# A nanobody against Bradyrhizobium HicA: interface review

This site on HicA, the toxin of a Bradyrhizobium toxin-antitoxin pair, mixes greasy and charged side chains on a largely helical surface. A binder has to cover isoleucine, methionine and valine without burying the neighbouring arginines and glutamates away from water and polar partners.

Target: MHKQKKPAAELEEIVKQRIGAGDFKVTVHRNPETGWHATIYGRQPAEVHRCQIMAETVVAELCQHYDLAD

Starting nanobody: QVQLQESGGGLVQAGGSLRLSCAVSGSLGNLLLLDWYRQAPGKQRELVASLERSGTAVYADSVKGRFTITRDNAKNTVYLQMNSLKPEDTAVYYCHAVKLNVRLPGSFLHYWGQGTQVTVSS

Here is the predicted structure of the unmutated complex.
């Protein structure tokens, strides 16, 4: 099964949109084991931790359909 | 499909304590996160504490060491114990829940309570 390739910025926006509103940034990285993953950055550590939990759920689904372009 | 009802707010003097309760009812499967937020007049709503399904709790820096989030699974109730209260803790406190959306994987359902007022006088 061939996955559609998306640029990092597009994957970052999808992940952020699924998590919802808040003061945080999503950065997508290449990952040798899963292809790519998302990391949450932000000013408040508790919110970053909370958002990282949600991001893991989103990425697990998105990785079934999308690969990171480049 | 999930209802959240907060209680326990009120007026308390600085240095005092208060325990908020959030009764959680409805379809409780697939809960991922249970949170307390607060909003003071003219400010953005901010995360106070979050309790993940595993039992791990995280706190805003401004409340660490003073506030504790817990859950009583038998009563389906989430608590926020607030000690050493300060006037800057004055806000409406909201209970919040995040469920996994099993019908749309990779997305979430969000539920909010109506809020309970906490006023800390100096």
């Amino acid at each position: 099964m061939h996955k559609q390739k998306k640029p990092a910025a597009e994957l970052e926006e999808i992940v952020k949109q699924r998590i919802g509103a808040g003061d945080f940034k999503v950065t997508v990285h290449r990952n040798p084991e899963t292809g790519w993953h998302a990391t949450i950055y932000g000013r408040q550590p508790a919110e970053v931790h909370r958002c990282q939990i949600m991001a893991e759920t989103v990425v697990a689904e998105l990785c079934q359909h999308y690969d990171l372009a480049d | 499909q999930v209802q959240l009802q907060e209680s326990g707010g009120g007026l308390v003097q600085a240095g005092g304590s208060l325990r908020l309760s959030c009764a959680v009812s409805g379809s409780l499967g697939n809960l991922l996160l249970l949170d307390w937020y607060r909003q003071a007049p003219g400010k953005q709503r901010e995360l106070v504490a979050s309790l993940e399904r595993s039992g791990t709790a995280v706190y805003a820096d401004s409340v660490k060491g003073r506030f504790t989030i817990t859950r009583d699974n038998a009563k389906n109730t989430v608590y926020l114990q607030m000690n050493s209260l300060k006037p800057e803790d004055t806000a409406v406190y909201y209970c919040h829940a995040v469920k996994l959306n099993v019908r749309l994987p990779g997305s979430f359902l969000h539920y909010w309570g109506q809020g309970t007022q906490v006023t800390v006088s100096s």

All structures here are predicted, and every effect on binding reflects a model's assessment of the interface, not a measurement. Numbering is sequential along each chain, without an antibody scheme. Replacements are always in the nanobody. Each mutant is compared with the parent, the best design so far, and its replacements are kept only if it becomes the new parent.

## The CDR3 loop near HicA R18 and E61

The first mutant is G106R, at a CDR3 glycine whose backbone hydrogen-bonds to HicA R18. Computed binding goes down sharply. The arginine keeps that bond and adds packing and a backbone hydrogen bond with target E61, but the binder's P105 loses E61, and its L32 and S50 lose contacts too. Making room for a side chain here probably shifts the binder's fit.

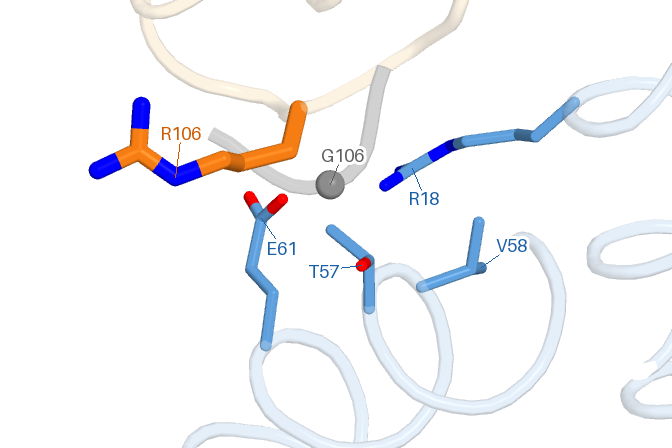
G106R near target R18, T57, V58 and E61, with the old side chain gray, the new one orange and target residues blue. In every panel, a dashed line is a polar contact in that particular model; the description keeps to bonds found in a majority of the models.

Next door, P105R replaces a proline resting against target E61. Predicted affinity is essentially unchanged. The arginine keeps the packing and forms a salt bridge with E61, whose benefit may be offset by the loss of proline's rigidity.

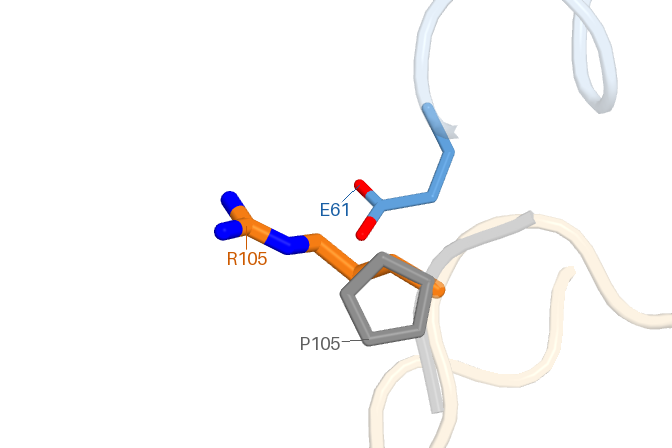
P105R beside target E61.

## CDR2 and CDR3 along the helical face

S50M changes a CDR2 serine lying against target R50, while S107A changes a CDR3 serine that only grazes R18. The pair is predicted to weaken binding. Methionine reaches target I53 as well as R50, but the binder's L33 and D35 stop packing against R50. The longer side chain may crowd that arginine, although the two replacements are not separated.

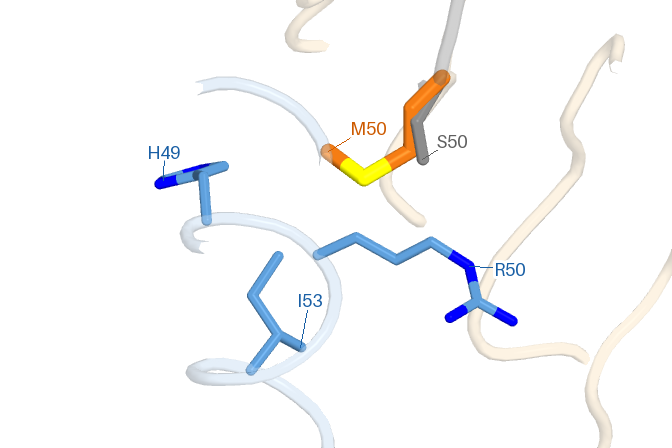
S50M among target H49, R50 and I53.

Another mutant combines Y59Q, L100Y and G106I. In the parent, Y59 of CDR2 skims target A46, L100 of CDR3 contacts T57, and G106 bonds to R18. Predicted affinity decreases steeply. Q59 and Y100 retain the old contacts, and I106 gains T57 and E61, yet the binder's P105 again leaves E61 and its E52 loses a hydrogen bond to H49. The resemblance to G106R suggests that bulk at 106 contributes.

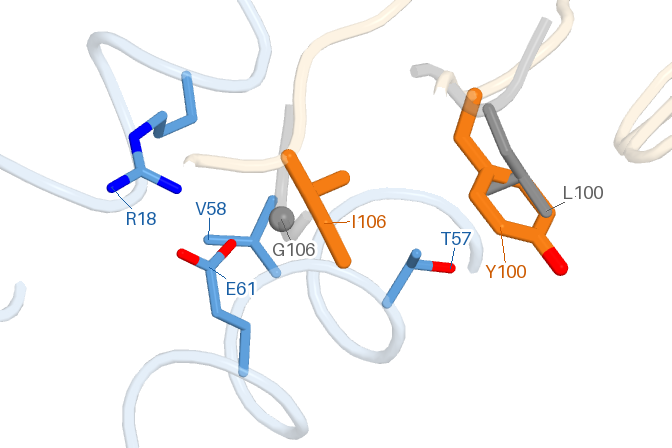
G106I and L100Y with target R18, T57, V58 and E61.

E52L removes a CDR2 glutamate that hydrogen-bonds to target H49 and touches I53; it comes with G106L, at the glycine facing R18. Computed binding falls a long way. The model cannot place this mutant reliably, so its contacts are unknown. Leucine cannot supply the glutamate's hydrogen bond, but filling position 106 might be enough to explain the fall.

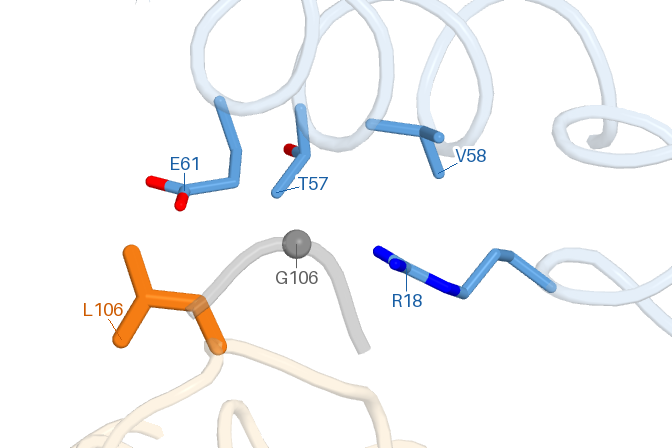
G106L laid onto the parent's pose, near target R18, T57, V58 and E61.

## The hydrophobic patch and HicA R50

L33F, S107G and F108G come together. In CDR1, L33 lies against target R50, I53 and M54; in CDR3, S107 brushes R18 and F108 covers R18, M54, T57 and V58. This combination is predicted to weaken binding greatly, and no dependable complex emerges. Losing the ring at 108 probably uncovers much of the patch, and the added glycines may loosen the loop.

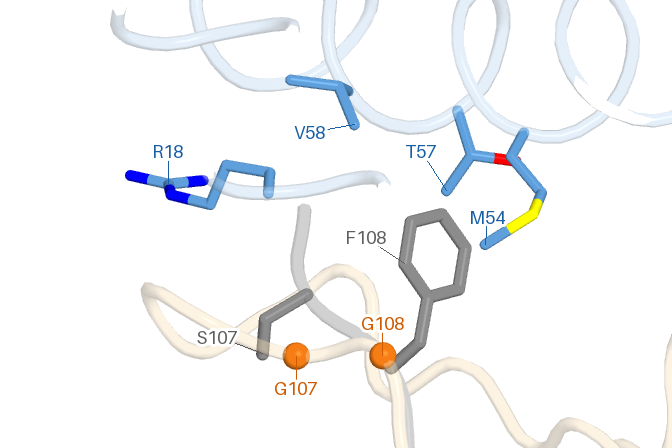
F108G and S107G laid onto the parent's pose, with target R18, M54, T57 and V58.

The next mutant carries D35Q, V58Y and G106R. The binder's D35, in CDR1, forms a salt bridge with target R50, its V58 in CDR2 contacts A46 and H49, and G106 bonds to R18. Predicted affinity decreases severely, leaving the binding geometry uncertain. Glutamine gives up the charge that pairs with R50, but G106R causes a large drop alone, so little can be assigned to the other two.

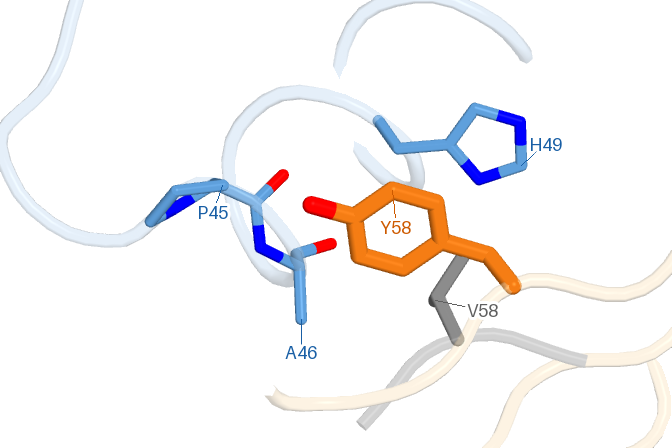
V58Y beside target P45, A46 and H49.

L33F returns with V58E and S107F, changing the leucine over target R50, I53 and M54, the valine against A46 and H49, and the serine at the edge of R18. Computed binding stays about level. F33 and E58 preserve their predecessors' contacts and F107 settles against R18, while the binder's L32, D35 and S50 lose some packing. Gains and losses may simply balance.

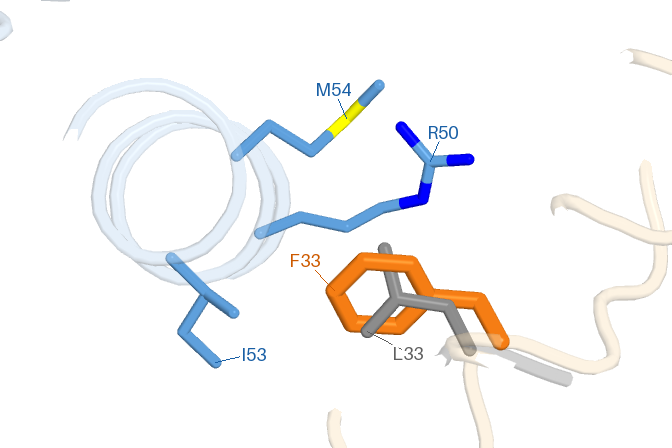
L33F against target R50, I53 and M54.

## The CDR2 rim

T56V swaps the hydroxyl for a methyl group on a CDR2 threonine that scarcely reaches target H49. Predicted affinity holds steady. Valine is just as peripheral, which probably explains the indifference.

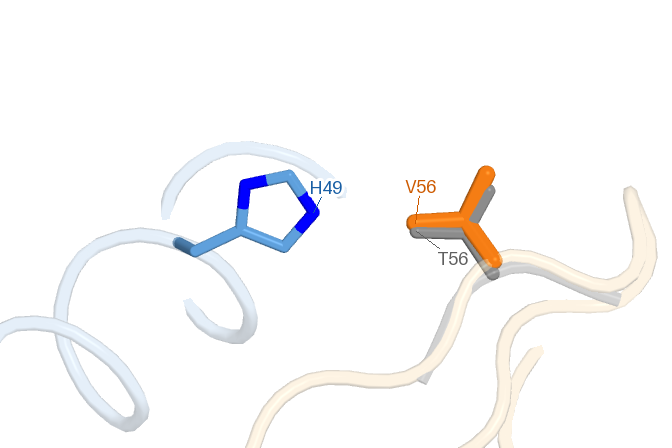
T56V near target H49.

## Side chains around HicA R50 and M54

D35E, Y59R and F108I alter the salt-bridge partner of target R50, the tyrosine skimming A46, and the ring over R18, M54, T57 and V58. Computed binding goes down. E35 keeps the salt bridge and R59 remains marginal, but I108 no longer reaches T57, and the binder's L32 moves from I53 to T57. Reduced coverage at 108 is one plausible cause, and the longer acid at 35 is another.

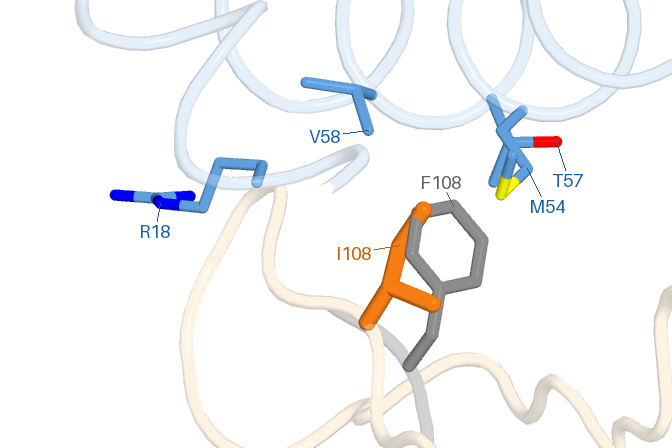
F108I with target R18, M54, T57 and V58.

Within CDR3, H96Y replaces a histidine hydrogen-bonded to target R50, V98D replaces a valine just short of R50 and M54, and F108I again changes the ring on the patch. The trio is predicted to weaken binding drastically, with no trustworthy placement on HicA. F108I still allowed a defined complex in the previous mutant, so suspicion falls on the other replacements or their combination.

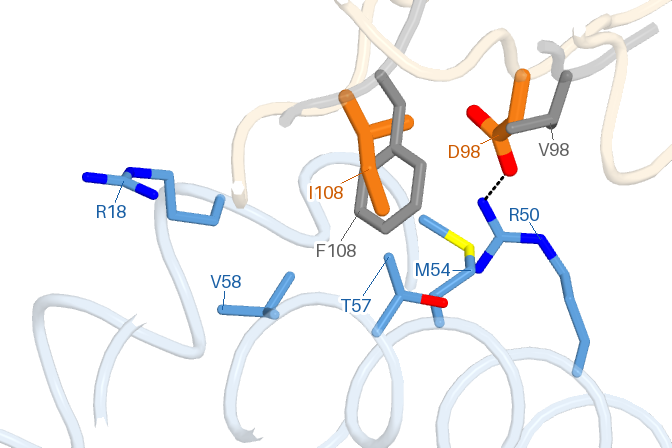
F108I and V98D near target R18, R50, M54, T57 and V58.

V98D is then paired with F108V, changing the same two hydrophobic residues around target M54 while leaving H96 intact. Predicted affinity again decreases sharply, and the pose is unresolved. A carboxylate may be costly to bury beside methionine, even with R50 nearby. However, both V98D mutants also shrink residue 108, so the aspartate's effect is not isolated.

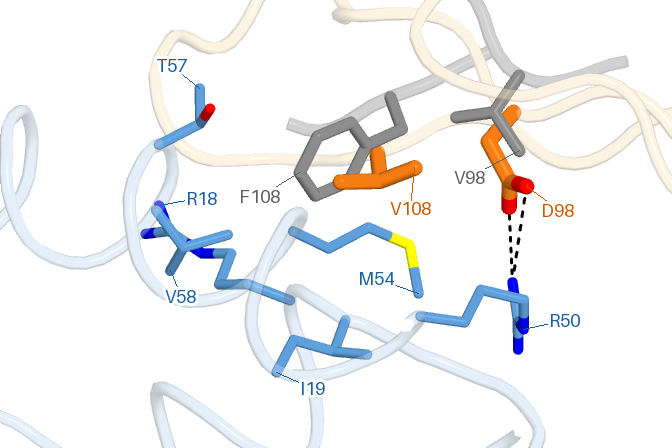
F108V and V98D with target R18, I19, R50, M54, T57 and V58.

## CDR1 and CDR3 over HicA I53 and T57

L33E, Y59T and L100I change the leucine on target R50, I53 and M54, the tyrosine near A46, and the leucine on T57. Computed binding goes down heavily, and the model finds no convincing arrangement. The likeliest reason is the charge at 33, which could pair with R50 but would also face two nonpolar side chains.

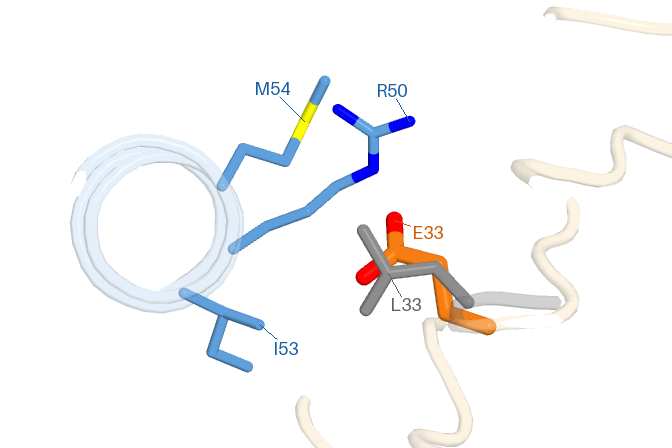
L33E laid onto the parent's pose, beside target R50, I53 and M54.

L33F and V58E, at the residues covering target R50, I53 and M54 and touching A46 and H49 respectively, now accompany L100P, at the leucine on T57. Predicted affinity increases, and this mutant becomes the parent. F33 and E58 keep the old contacts, while P100 has no consistent target partner. Elsewhere in the binder, framework Y37 gains a hydrogen bond to E47, and P105 and S107 engage R18, although L32, D35 and S50 lose packing. The earlier L33F and V58E mutant, which had S107F instead of L100P, was neutral, so proline may help in this background by shaping CDR3.

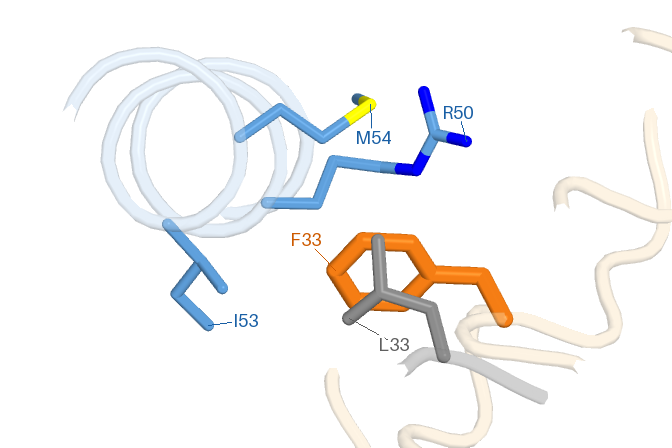
L33F over target R50, I53 and M54.

## The base of CDR3

H96Y is tried alone on the new parent, in which H96 makes only glancing contact with target R50. Computed binding goes up, and Y96 is carried forward. The tyrosine rests against A21 in a target loop. The binder's W112 also reaches A21, V98 meets M54, and H110 hydrogen-bonds to the R18 backbone, while P105 and F108 lose backbone bonds to R18 and L47 leaves R50. The larger ring seems to extend the interface toward the loop. The earlier drop with H96Y therefore probably reflects its accompanying replacements or the different parent.

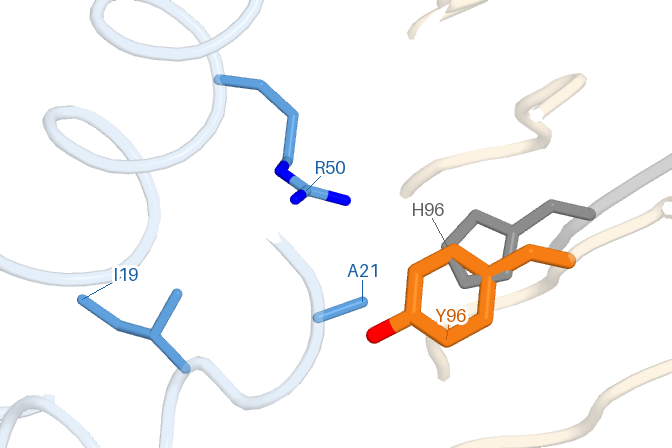
H96Y near target I19, A21 and R50.

## CDR1 and CDR2 beside HicA H49 and I53

F33Y adds a hydroxyl to the ring on target R50, I53 and M54, and E52D shortens a glutamate that now hardly touches I53. The pair is predicted to leave binding about the same. Y33 loses I53 and D52 has no stable contact, but the binder's E58 gains a hydrogen bond to H49, perhaps compensating.

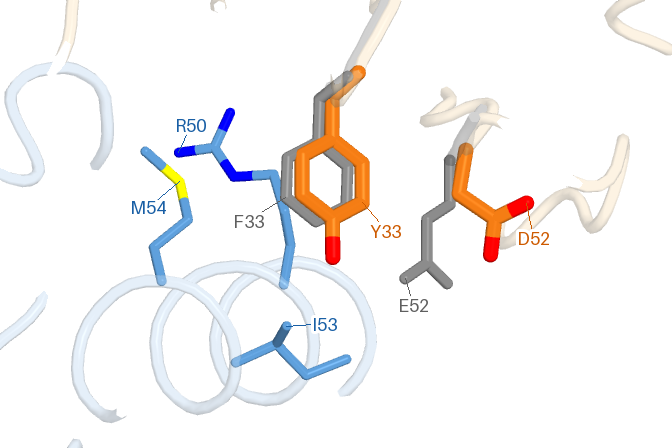
F33Y and E52D with target R50, I53 and M54.

F33M, D35T and E58Y replace that same ring, the aspartate paired with target R50, and the glutamate against A46 and H49. Predicted affinity decreases. M33 misses M54, and T35 touches R50 without a salt bridge. Y58 gives up A46 but hydrogen-bonds to H49, as does the binder's E52. These new bonds apparently do not repay the lost charge pair and hydrophobic cover.

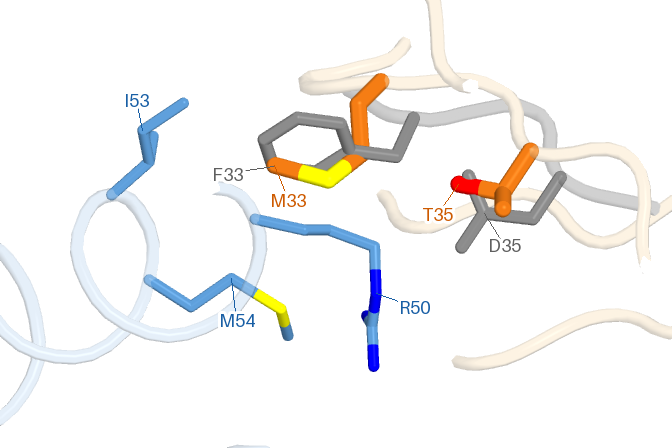
F33M and D35T beside target R50, I53 and M54.

## The edges at HicA A46 and R18

Y59W and S107H enlarge two residues that lightly touch target A46 and R18, respectively. Together they are predicted to strengthen binding, and both are kept. W59 remains peripheral, whereas H107 lies against R18 and hydrogen-bonds to it. Histidine's mix of flat surface and polar nitrogen is the more visible explanation, but neither replacement is tested alone.

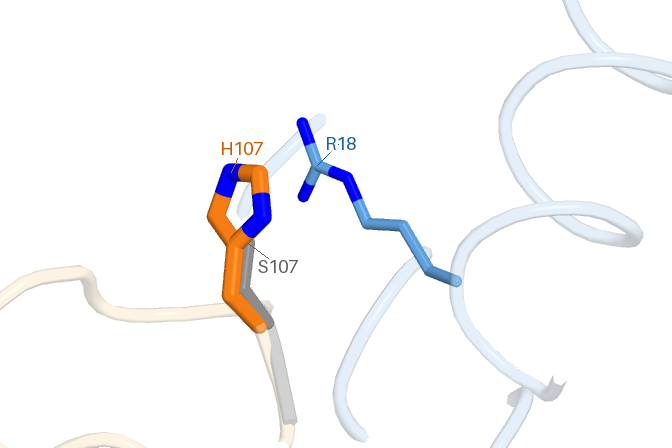
S107H against target R18.

## What HicA asks of a binder

This last mutant is the best overall, carrying L33F, V58E, Y59W, H96Y, L100P and S107H. Its interface is modelled with confidence, and its predicted affinity is far above that of the starting design.

Final nanobody: QVQLQESGGGLVQAGGSLRLSCAVSGSLGNLLFLDWYRQAPGKQRELVASLERSGTAEWADSVKGRFTITRDNAKNTVYLQMNSLKPEDTAVYYCYAVKPNVRLPGHFLHYWGQGTQVTVSS

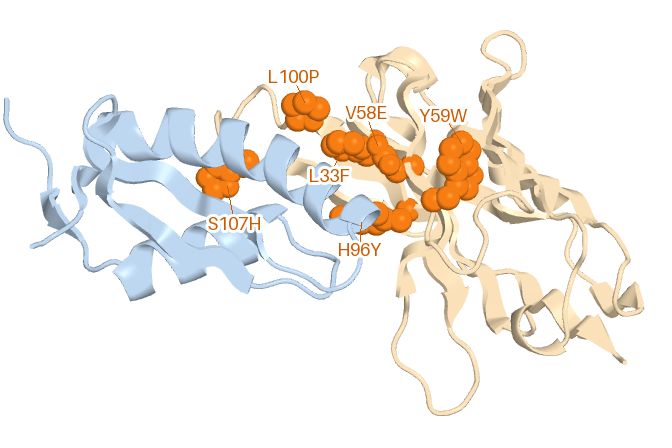
The final complex, with HicA pale blue, the nanobody pale orange and side chains that differ from the start as orange spheres.

The predictions favor hydrophobic cover over target I53, M54, T57 and V58, supplied by phenylalanines at binder positions 33 and 108 and valine at 98. Around that core they favor polar partners, with the binder's D35 pairing with target R50 and Y37 hydrogen-bonding to E47 and R50. Binder L47 and E58 cover the helix near target A46.

On the other side, the favored design meets target R18 with the G106 backbone and histidines at 107 and 110, and covers A21 with aromatic Y96 and W112. Tyrosine at 96 is the only gain traced to a single replacement. Proline at 100 and tryptophan at 59 belong to favorable combinations but have little direct contact.

The predictions argue against bulky side chains at binder position 106. Less directly, since these changes come in groups, they disfavor shrinking F108, placing acids at 33 or 98, removing the charge at 35, and putting methionine at 50. An extra contact is not enough by itself, as even a new salt bridge to target E61 leaves computed binding essentially unchanged.